# Minibinder interface with a bacterial endonuclease

Target, a bacterial endonuclease: MNKKFIQLAKDRNLLYRGGFLPYNPTLLEHARNLRKHATPEERKLWKFLKSLPIRVLRQRPIDHYIVDFYIPAQNTVIEIDGGQHFSEVGKQMDSTRTKTLELYDLKVLRYTNLEIISEFDAVCKLLYSEFALDR

Starting binder: MEREVRRMIREAERLIRQVRRMAKDDEEMRQKIDFLEEFFKGIKAMKNPAEKIQPLKELLGDLKYALDEVEDMLENANQ

Co-folded model of the target and the binder:
């Protein structure tokens, strides 16, 4: 078990036994609901991600957050940011969220709804390269 | 207290069987369930039923978290 994660889980009141990253188990029901009611952008990106030969999880509780996509083997989280993320409050919340996730040695990749809608081929090429699938 | 512990143990047993059944071709998840089952054995071996409550709640959380993962993966494999 990772000693840093043990301390983080204790300090932040999270479940951690070593098999999974620290998480809030009370979020699981909300996560399942978010999965059932995915946005069009989330569904579009999911269709691409599930076609890849990698394990990808949707709406996964990590810490006190539910991340849009989690790739365990790559220690990577992908987030699709909605319109509210462009406000100063939303930007501050996004920064805090990213810094917290990075405590678990996670890389956080963020794409806007507009990028998913209008630049999707470019997003897919970047992800394909990020996961070393073009080699 | 003892009745509550027995109910949680039965639930953990059902979840373990369910996850193993759903993850029969998923070596990564099988390894995680083996790990959780070793914790479960340790909990069952405790002498004081009251001391089992919190560890069982935590184990059930992990088992439900694992079940959610395999259910999502199987749903997507059938799409």
């Amino acid at each position: 078990m990772n000693k840093k994660f043990i301390q983080l889980a204790k300090d932040r009141n999270l479940l951690y036994r070593g098999g999974f990253l620290p998480y809030n188990p009370t979020l699981l029901e909300h996560a399942r609901n978010l999965r059932k009611h995915a946005t069009p952008e989330e569904r579009k990106l999911w269709k691409f991600l599930k076609s890849l030969p990698i394990r990808v999880l949707r709406q996964r509780p990590i810490d006190h957050y539910i991340v849009d996509f989690y790739i365990p083997a790559q220690n990577t989280v992908i987030e699709i940011d909605g319109g509210q993320h462009f406000s100063e409050v939303g930007k501050q919340m996004d920064s805090t969220r990213t810094k917290t996730l990075e405590l678990y040695d996670l890389k956080v990749l963020r794409y806007t709804n507009l990028e998913i809608i209008s630049e999707f081929d470019a997003v897919c090429k970047l992800l394909y390269s990020e996961f070393a699938l073009d080699r | 207290m003892e009745r509550e512990v027995r109910r949680m143990i039965r639930e953990a047993e059902r979840l373990i069987r369910q996850v193993r059944r759903m993850a029969k071709d998923d070596e990564e998840m099988r390894q995680k369930i083996d790990f959780l089952e070793e914790f479960f054995k340790g909990i069952k071996a405790m002498k004081n039923p009251a001391e089992k409550i919190q560890p069982l709640k935590e184990l059930l959380g992990d088992l439900k978290y694992a079940l959610d993962e395999v259910e999502d993966m199987l749903e997507n494999a059938n799409q």

All structures and outcomes here are computed rather than measured, from predicted complexes assessed at the interface.

## The middle of helix 3 and its neighbors

Trial 1 changes binder Phe39 to Ile and Glu69 to Lys. Phe39, on helix 2, grazes target Arg17, while Glu69, on helix 3, forms salt bridges with target Arg55 and Arg60 and rests against Leu57. The pair is computed to be strongly unfavorable, and the starting design remains the parent. No reliable pose emerges. A lysine facing arginines plausibly repels them, though its effect is not isolated.

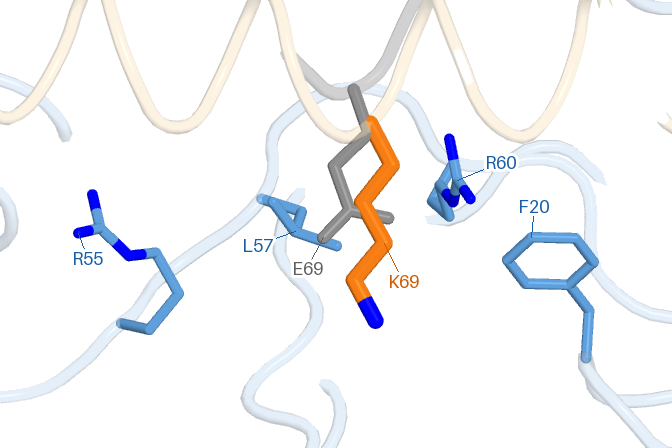
Glu69 to Lys near target Arg55, Leu57 and Arg60, with the old side chain gray, the new one orange and target residues blue. These views use one predicted model apiece and draw its polar contacts as dashes; a bond that most other predictions lack is treated as absent in the text.

Trial 2 changes Tyr65 to Ile. The tyrosine lies among target Phe20, Tyr23, Leu28, Arg60 and Pro61, hydrogen bonding to Arg60 and the Pro61 backbone. The change is predicted to destabilize the complex and is dropped. Isoleucine reaches only target Leu28, probably because a short, branched side chain cannot replace the broad ring and its hydroxyl.

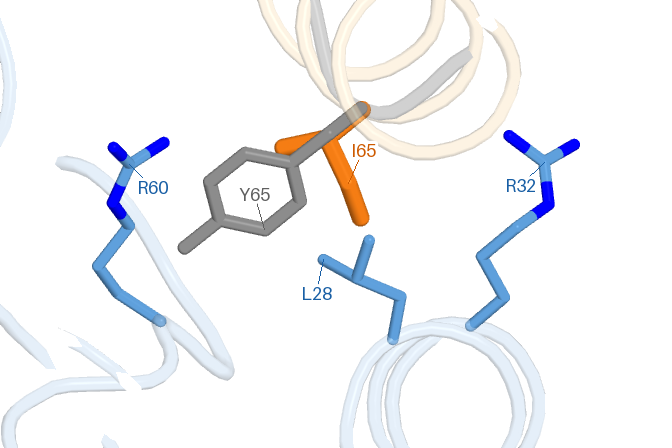
Tyr65 to Ile near target Leu28, Arg32 and Arg60, with the old binder overlaid on the new pose.

Trial 3 changes Ala66 to Leu, where the alanine only brushes target Phe20. This is computed to be favorable, and the variant becomes the parent. Leucine sits against the Phe20 ring, and burying more of that nonpolar surface likely outweighs losses elsewhere, including the salt bridge from binder Asp68 to target Arg60.

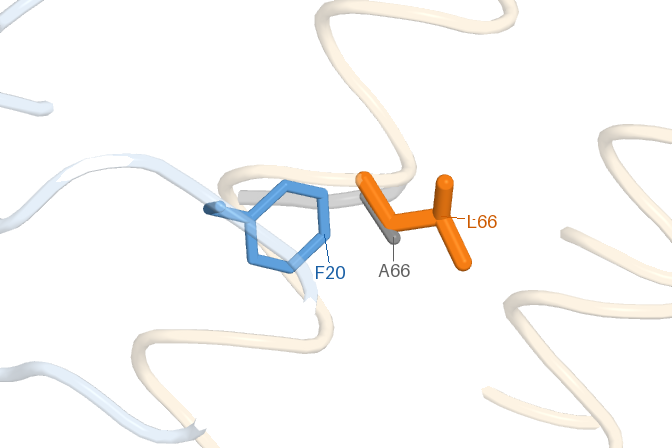
Ala66 to Leu beside target Phe20.

Trial 4 changes Asp68 to Glu and Asp72 to Gly. Asp68 pairs with target Arg32 and Arg35; Asp72 touches target Leu57 and holds Arg58 through both its charge and its backbone. The combination is predicted to destabilize the complex greatly and is discarded. Glu68 keeps the salt bridges, but Gly72 makes no lasting contact. That loss and glycine's poor helix propensity may contribute, although neither change is tested alone.

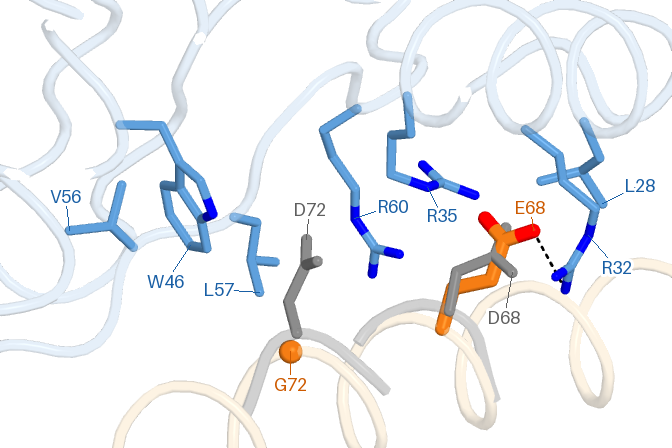
Asp68 to Glu and Asp72 to Gly near target Arg32, Arg35, Trp46 and Leu57.

Trial 5 changes Asp62 to Pro. The aspartate contacts target Leu15 and Phe20, pairs with Arg17 and hydrogen bonds to Tyr23. Proline is computed to be highly unfavorable, so the parent stands. The binder cannot be placed with confidence. Proline lacks both a polar side chain and a backbone amide hydrogen, so it probably gives up polar contacts while distorting helix 3.

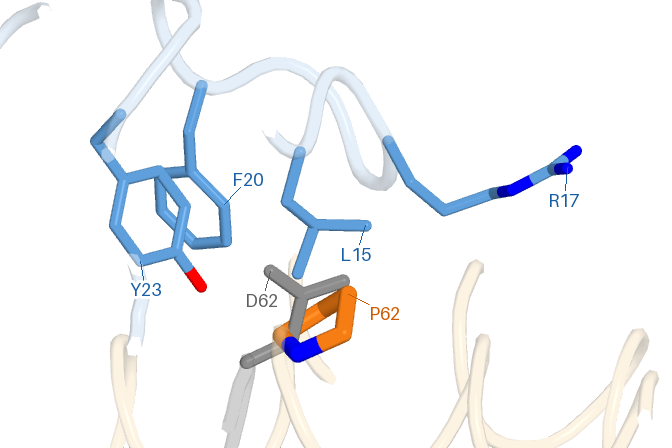
Asp62 to Pro near target Leu15, Arg17, Phe20 and Tyr23.

## The flanks of the interface

Trial 6 changes Phe35 to Leu and Glu75 to Met. Phe35, on helix 2, leans on target Arg17; Glu75, late in helix 3, touches target Trp46 and pairs with Lys50. The result is computed to be about neutral, and neither change is kept. Leu35 loses steady contact, while Met75 lies against target Trp46 and Arg58 without a salt bridge. Either these contacts matter little or the gains and losses cancel.

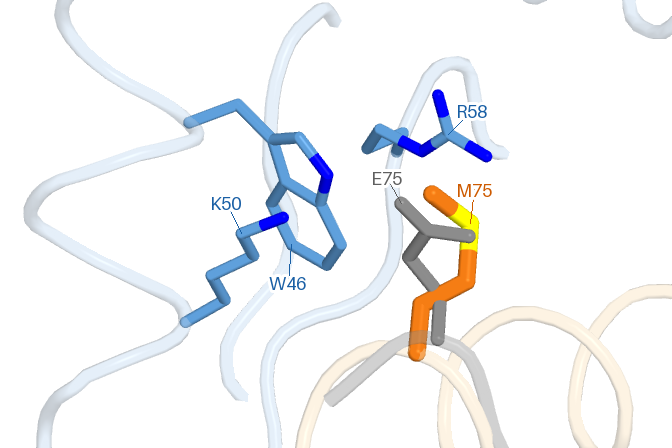
Glu75 to Met near target Trp46, Lys50 and Arg58.

Trial 7 changes Gly61 to Ser and Met73 to Ile, both on helix 3. Gly61 makes a backbone hydrogen bond to target Tyr23, and Met73 rests on target Arg55. Together they are predicted to stabilize the complex, and both carry forward. Ser61 adds a further hydrogen bond to Tyr23 and touches target Pro25, while Ile73 stays on Arg55. The added contacts and a less flexible helix could explain the gain, but the credit cannot be divided.

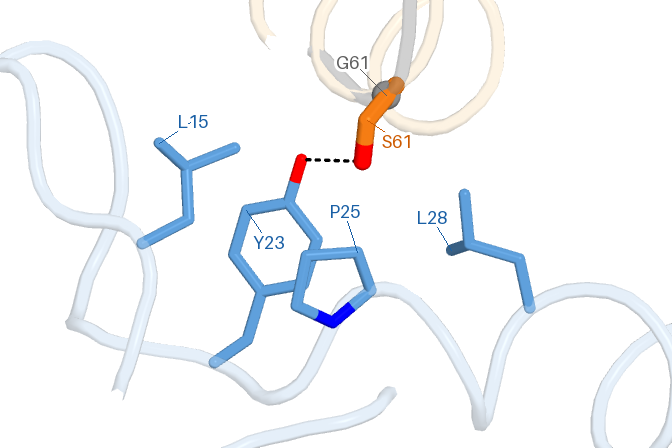
Gly61 to Ser near target Leu15, Tyr23, Pro25 and Leu28.

Trial 8 changes Glu51 to Ala and Glu58 to Asp, early in helix 3. Glu51 has no persistent target contact; Glu58 touches target Leu15 and pairs with Arg17. Predicted stability is essentially unchanged, and the parent stays. The shorter Asp58 keeps Leu15 but loses the salt bridge, while binder Glu75 gains one with target Arg58, perhaps compensating.

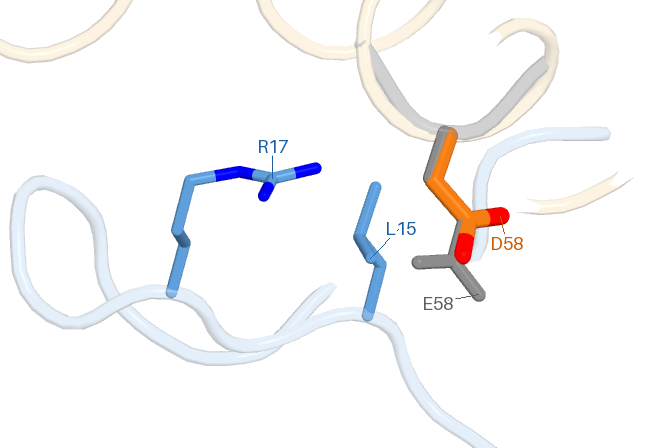
Glu58 to Asp beside target Leu15 and Arg17.

Trial 9 changes Glu58 to Asp, Ser61 to His, Asp62 to Asn and Asp72 to Gln. In the parent, Glu58 meets target Leu15 and Arg17, Ser61 meets target Tyr23 and Pro25, and Asp62 meets target Arg17, Phe20 and Tyr23. Asp72 contacts target Trp46, Leu57 and Arg58. The set is computed to be favorable and becomes the parent.

Here Asp58 does pair with Arg17, and His61 extends to Leu15. Asn62 and Gln72 give up their salt bridges but retain hydrogen bonds to Tyr23 and the Arg58 backbone, respectively, and Gln72 trades Trp46 for target Arg35. No single change can be credited, but shape and hydrogen bonding seem to matter more than charge at binder positions 62 and 72.

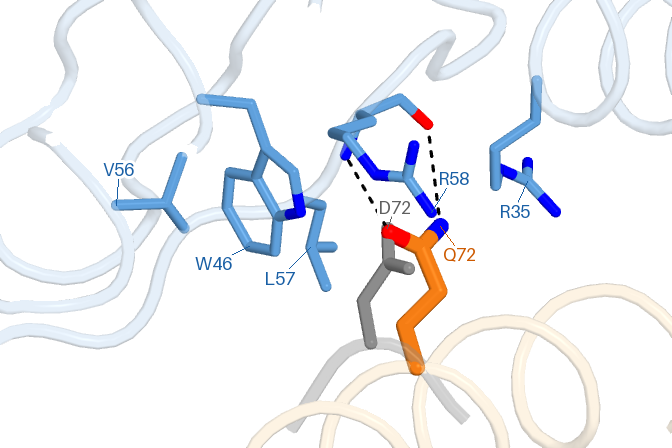
Asp72 to Gln near target Arg35, Trp46, Leu57 and Arg58.

Trial 10 changes Gln72 to Ser and Ile73 to Val. Gln72 lies against target Arg35 and Leu57 and bonds to the Arg58 backbone; Ile73 touches target Arg55. Shortening both is predicted to destabilize the complex severely, and the parent is retained. No dependable pose results. The smaller side chains may fall short of the target, and both are poorer helix formers.

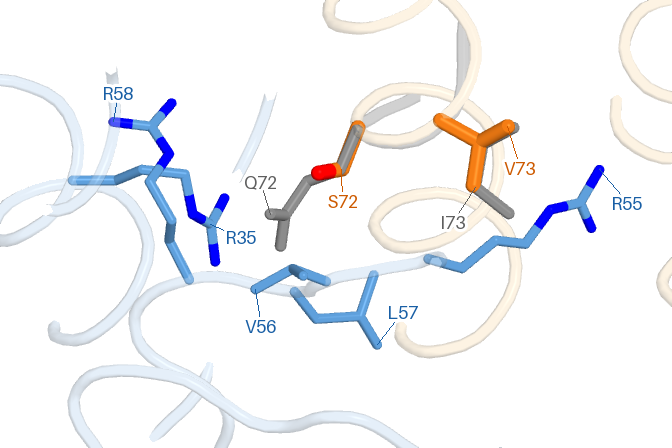
Gln72 to Ser and Ile73 to Val, overlaid on the parent's pose near target Arg35, Arg55, Leu57 and Arg58.

## Across the faces of helices 2 and 3

Trial 11 changes Tyr65 to Leu, Glu69 to Ala, Ile73 to Leu and Glu75 to Asp. Tyr65 nestles among target Phe20, Tyr23, Arg60 and Pro61. Glu69 contacts target Leu57 and Arg60, Ile73 target Arg55, and Glu75 target Arg58. The variant is computed to be very unfavorable and is set aside. Its placement is uncertain, but losing the tyrosine is consistent with trial 2, and removing the acid beside Arg60 may add to the cost.

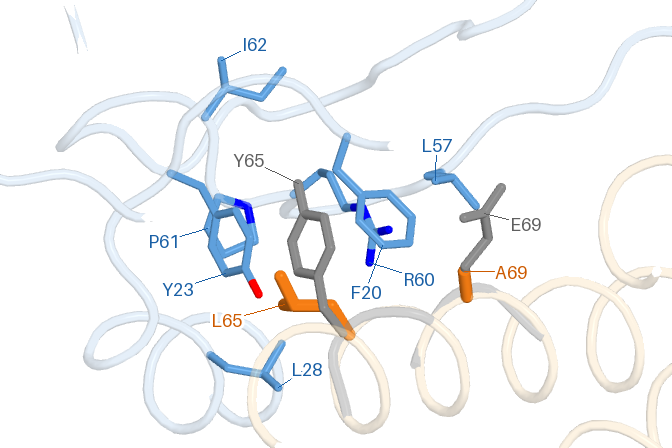
Tyr65 to Leu and Glu69 to Ala, overlaid on the parent's pose near target Phe20, Tyr23, Leu57 and Arg60.

Trial 12 changes Phe39 to Asp, His61 to Trp, Asn62 to Gln and Leu66 to Asp. Phe39 touches target Arg17, and His61 target Leu15, Tyr23 and Pro25. Asn62 and Leu66 cover target Phe20, with Asn62 also bonding to Tyr23. These changes are predicted to destabilize the complex sharply, and none is kept. Asp39 gains a salt bridge to Arg17, but Trp61 loses Leu15, Gln62 shifts to Arg17, and Asp66 has no steady partner. Extra negative charge apparently cannot make up for the lost fit around Phe20 and Tyr23.

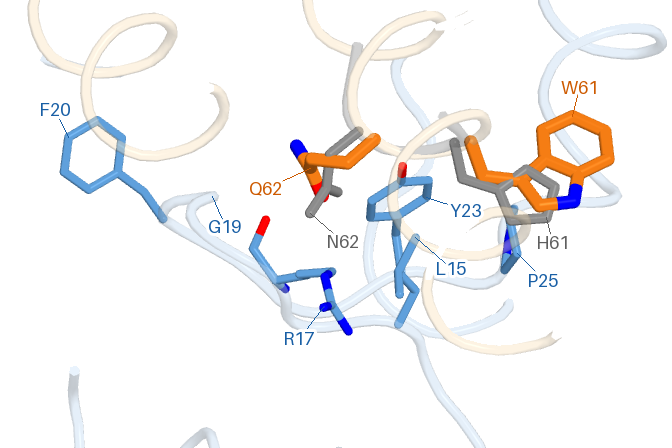
His61 to Trp and Asn62 to Gln near target Leu15, Arg17, Phe20, Tyr23 and Pro25.

Trial 13 changes His61 to Leu, Gln72 to Leu, Ile73 to Thr and Glu75 to Lys. His61 meets target Leu15, Tyr23 and Pro25; Gln72 meets target Arg35, Leu57 and Arg58; Ile73 touches target Arg55; and Glu75 pairs with Arg58. The outcome is computed to be strongly unfavorable, leaving the parent in place. Without a trustworthy pose the cause is unclear, though Lys75 may repel Arg58.

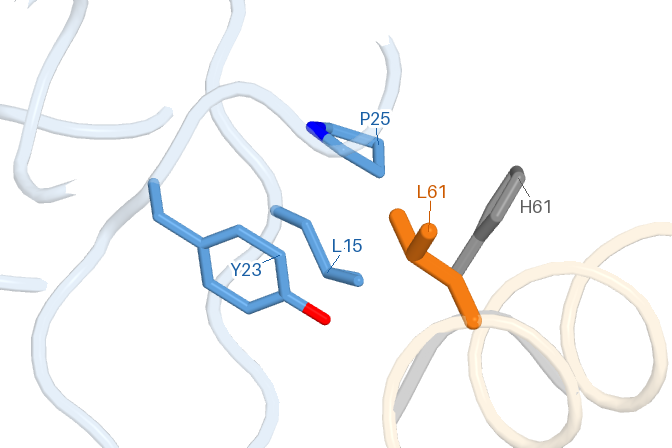
His61 to Leu, overlaid on the parent's pose near target Leu15, Tyr23 and Pro25.

Trial 14 changes Asp26 to Asn, Asn62 to Phe, Tyr65 to Phe and Gln72 to Asn. Asp26, in a binder loop, pairs with target Arg55. Asn62 hydrogen bonds to target Tyr23, Tyr65 to target Arg60 and Pro61, and Gln72 to target Arg58. The set is predicted to destabilize the complex greatly and is dropped. No clear binding mode appears. Each change removes or repositions a charge or hydrogen-bonding group, suggesting that aromatic bulk alone is insufficient.

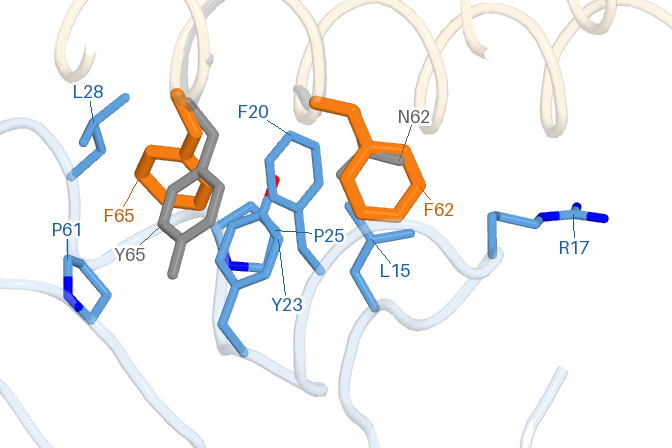
Tyr65 to Phe and Asn62 to Phe, overlaid on the parent's pose near target Phe20, Tyr23 and Pro61.

Trial 15 changes Phe35 to Asn, Phe39 to Lys, Tyr65 to Gln and Asp68 to Trp. The phenylalanines cover target Arg17, Gly18 and Gly19, Tyr65 sits by target Tyr23 and Arg60, and Asp68 pairs with target Arg32, Arg35 and Arg60. This variant is computed to be highly unfavorable and is not kept. Its pose is unresolved; the loss of the original rings and a lysine near Arg17 are both plausible causes.

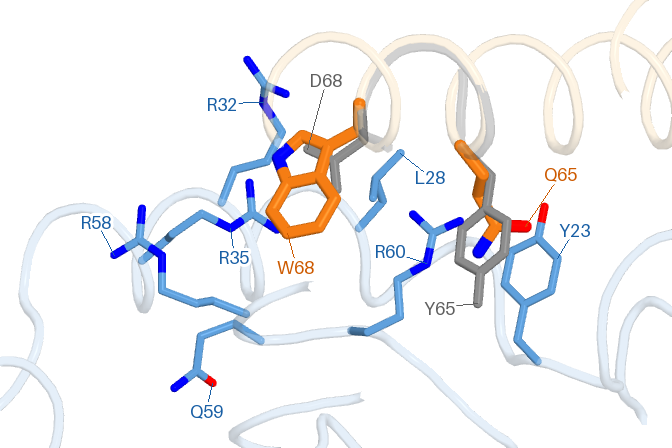
Tyr65 to Gln and Asp68 to Trp, overlaid on the parent's pose near target Tyr23, Arg32, Arg35 and Arg60.

Trial 16 changes Asn62 to Leu, Tyr65 to His, Asp68 to Tyr and Gln72 to His. The original residues form a stripe along helix 3, running from target Phe20 and Tyr23 past Arg60 to Arg35 and Arg58. Replacing them is predicted to destabilize the complex severely, so the parent continues. No convincing pose is found, possibly because hydrogen bonds and salt bridges are disturbed along the whole stripe.

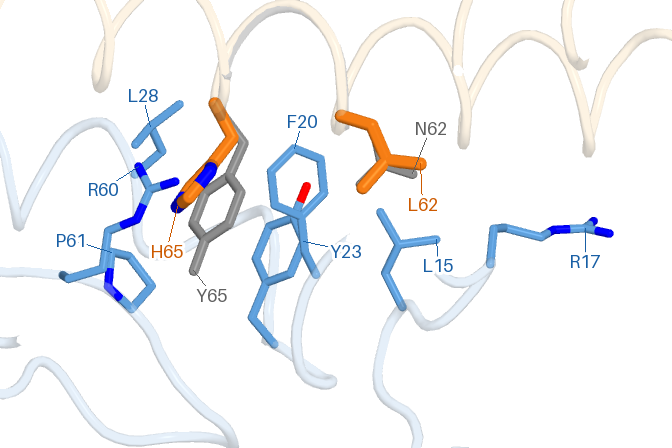
Tyr65 to His and Asn62 to Leu, overlaid on the parent's pose near target Phe20, Tyr23, Arg60 and Pro61.

## Positions facing the target's arginines

Trial 17 changes Asp58 to Glu and Glu69 to Arg. Asp58 touches target Leu15 and pairs with Arg17; Glu69 touches target Leu57 and pairs with Arg60. The pair is computed to be very unfavorable and is discarded. The model gives no reliable placement. Because earlier parents carry Glu58, the charge reversal at position 69 is the likelier cause, echoing trial 1.

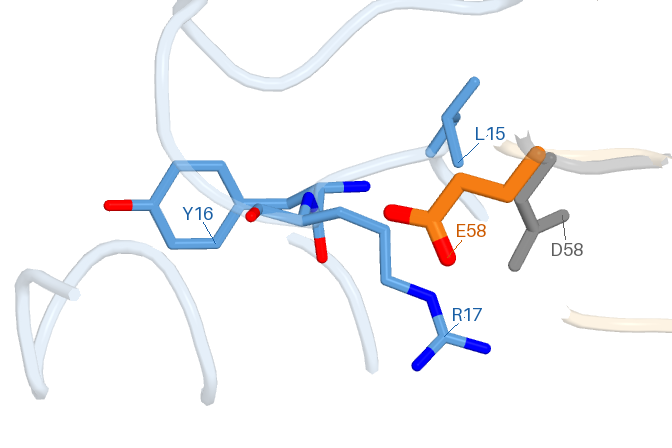
Asp58 to Glu, overlaid on the parent's pose near target Leu15, Tyr16 and Arg17.

Trial 18 changes Phe35 to Tyr, Pro55 to Asp, Asp68 to Tyr and Ile73 to Tyr. Phe35 rests on target Gly18 and Gly19, Pro55 skims target Arg17, Asp68 meets target Leu28, Arg32, Arg35 and Arg60, and Ile73 touches target Arg55. The net effect is computed to be roughly neutral, and the parent stays.

Tyr68 replaces salt bridges with packing along the target helix from Leu28 to Arg35 and hydrogen bonds to the backbone of target Ala31, Arg58 and Gln59. Asp55 pairs with Arg17, Tyr35 bonds to that arginine's backbone, and Tyr73 adds target Leu57. These gains probably offset the lost charge pairing.

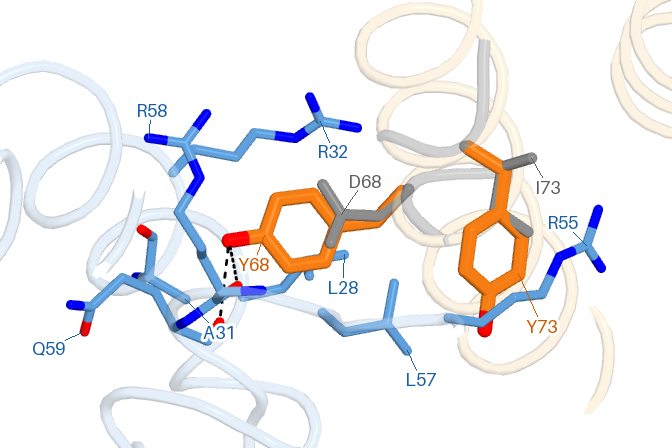
Asp68 to Tyr and Ile73 to Tyr near target Ala31, Arg32, Arg55, Leu57 and Gln59.

Trial 19 changes Asp58 to Ser, Lys64 to Ile, Tyr65 to Trp and Glu71 to Met. Asp58 and Glu71 pair with target Arg17 and Arg32, respectively, Lys64 grazes target Leu28, and Tyr65 lies among target Phe20, Tyr23, Arg60 and Pro61. The changes are predicted to destabilize the complex greatly and are not adopted. The binder takes a different pose, with Ile64 on target His30 and Leu34, and Trp65 on the target's own Tyr65, Met93 and Thr96. Lost salt bridges and a larger ring may together disfavor the original site.

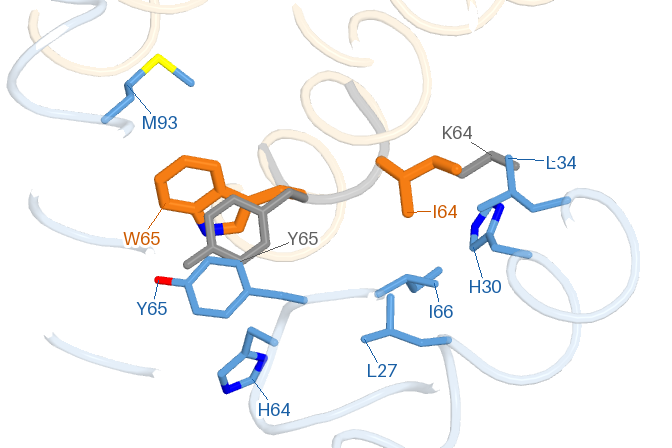
Tyr65 to Trp and Lys64 to Ile near target His30, Leu34, Tyr65 and Met93, with the old binder overlaid on the new pose.

## The whole interface

The best design comes from trial 9 and is computed to be far more favorable than the start. It carries Glu58 to Asp, Gly61 to His, Asp62 to Asn, Ala66 to Leu, Asp72 to Gln and Met73 to Ile.

Final binder: MEREVRRMIREAERLIRQVRRMAKDDEEMRQKIDFLEEFFKGIKAMKNPAEKIQPLKDLLHNLKYLLDEVEQILENANQ

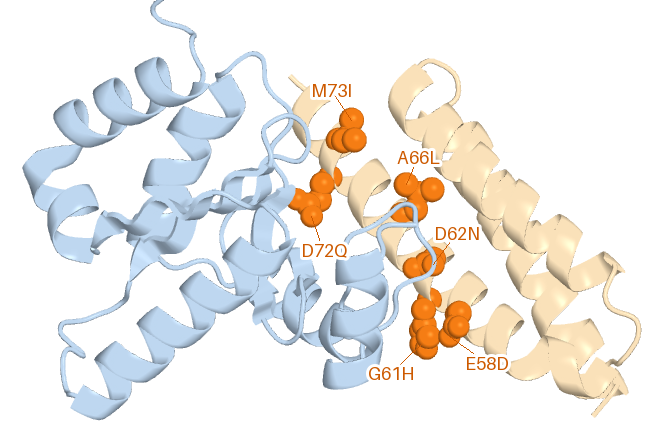
The final complex, with the target pale blue, the binder pale orange and side chains that differ from the start as orange spheres.

The predictions favor a helix 3 that fits closely around target Phe20 and Tyr23 and offers acids to the surrounding arginines. Single changes give the clearest evidence: tyrosine at binder position 65 for packing and hydrogen bonds, leucine at 66 to cover Phe20, and no proline at 62.

Less directly, combined changes favor Glu at binder position 69, Asp or Asn at 62, Ser or His at 61, an acid at 58, and Gln or Asp at 72 to reach the target Arg58 backbone. Position 68 suits Asp, although Tyr is tolerated in one combination. Positions 35, 51, 73 and 75 appear more permissive, with Met, Ile and Tyr at 73 all reaching target Arg55.

The predictions argue against positive charge at binder position 69, very small residues at 72, an acid at 66, and replacing Tyr65, even with another aromatic residue.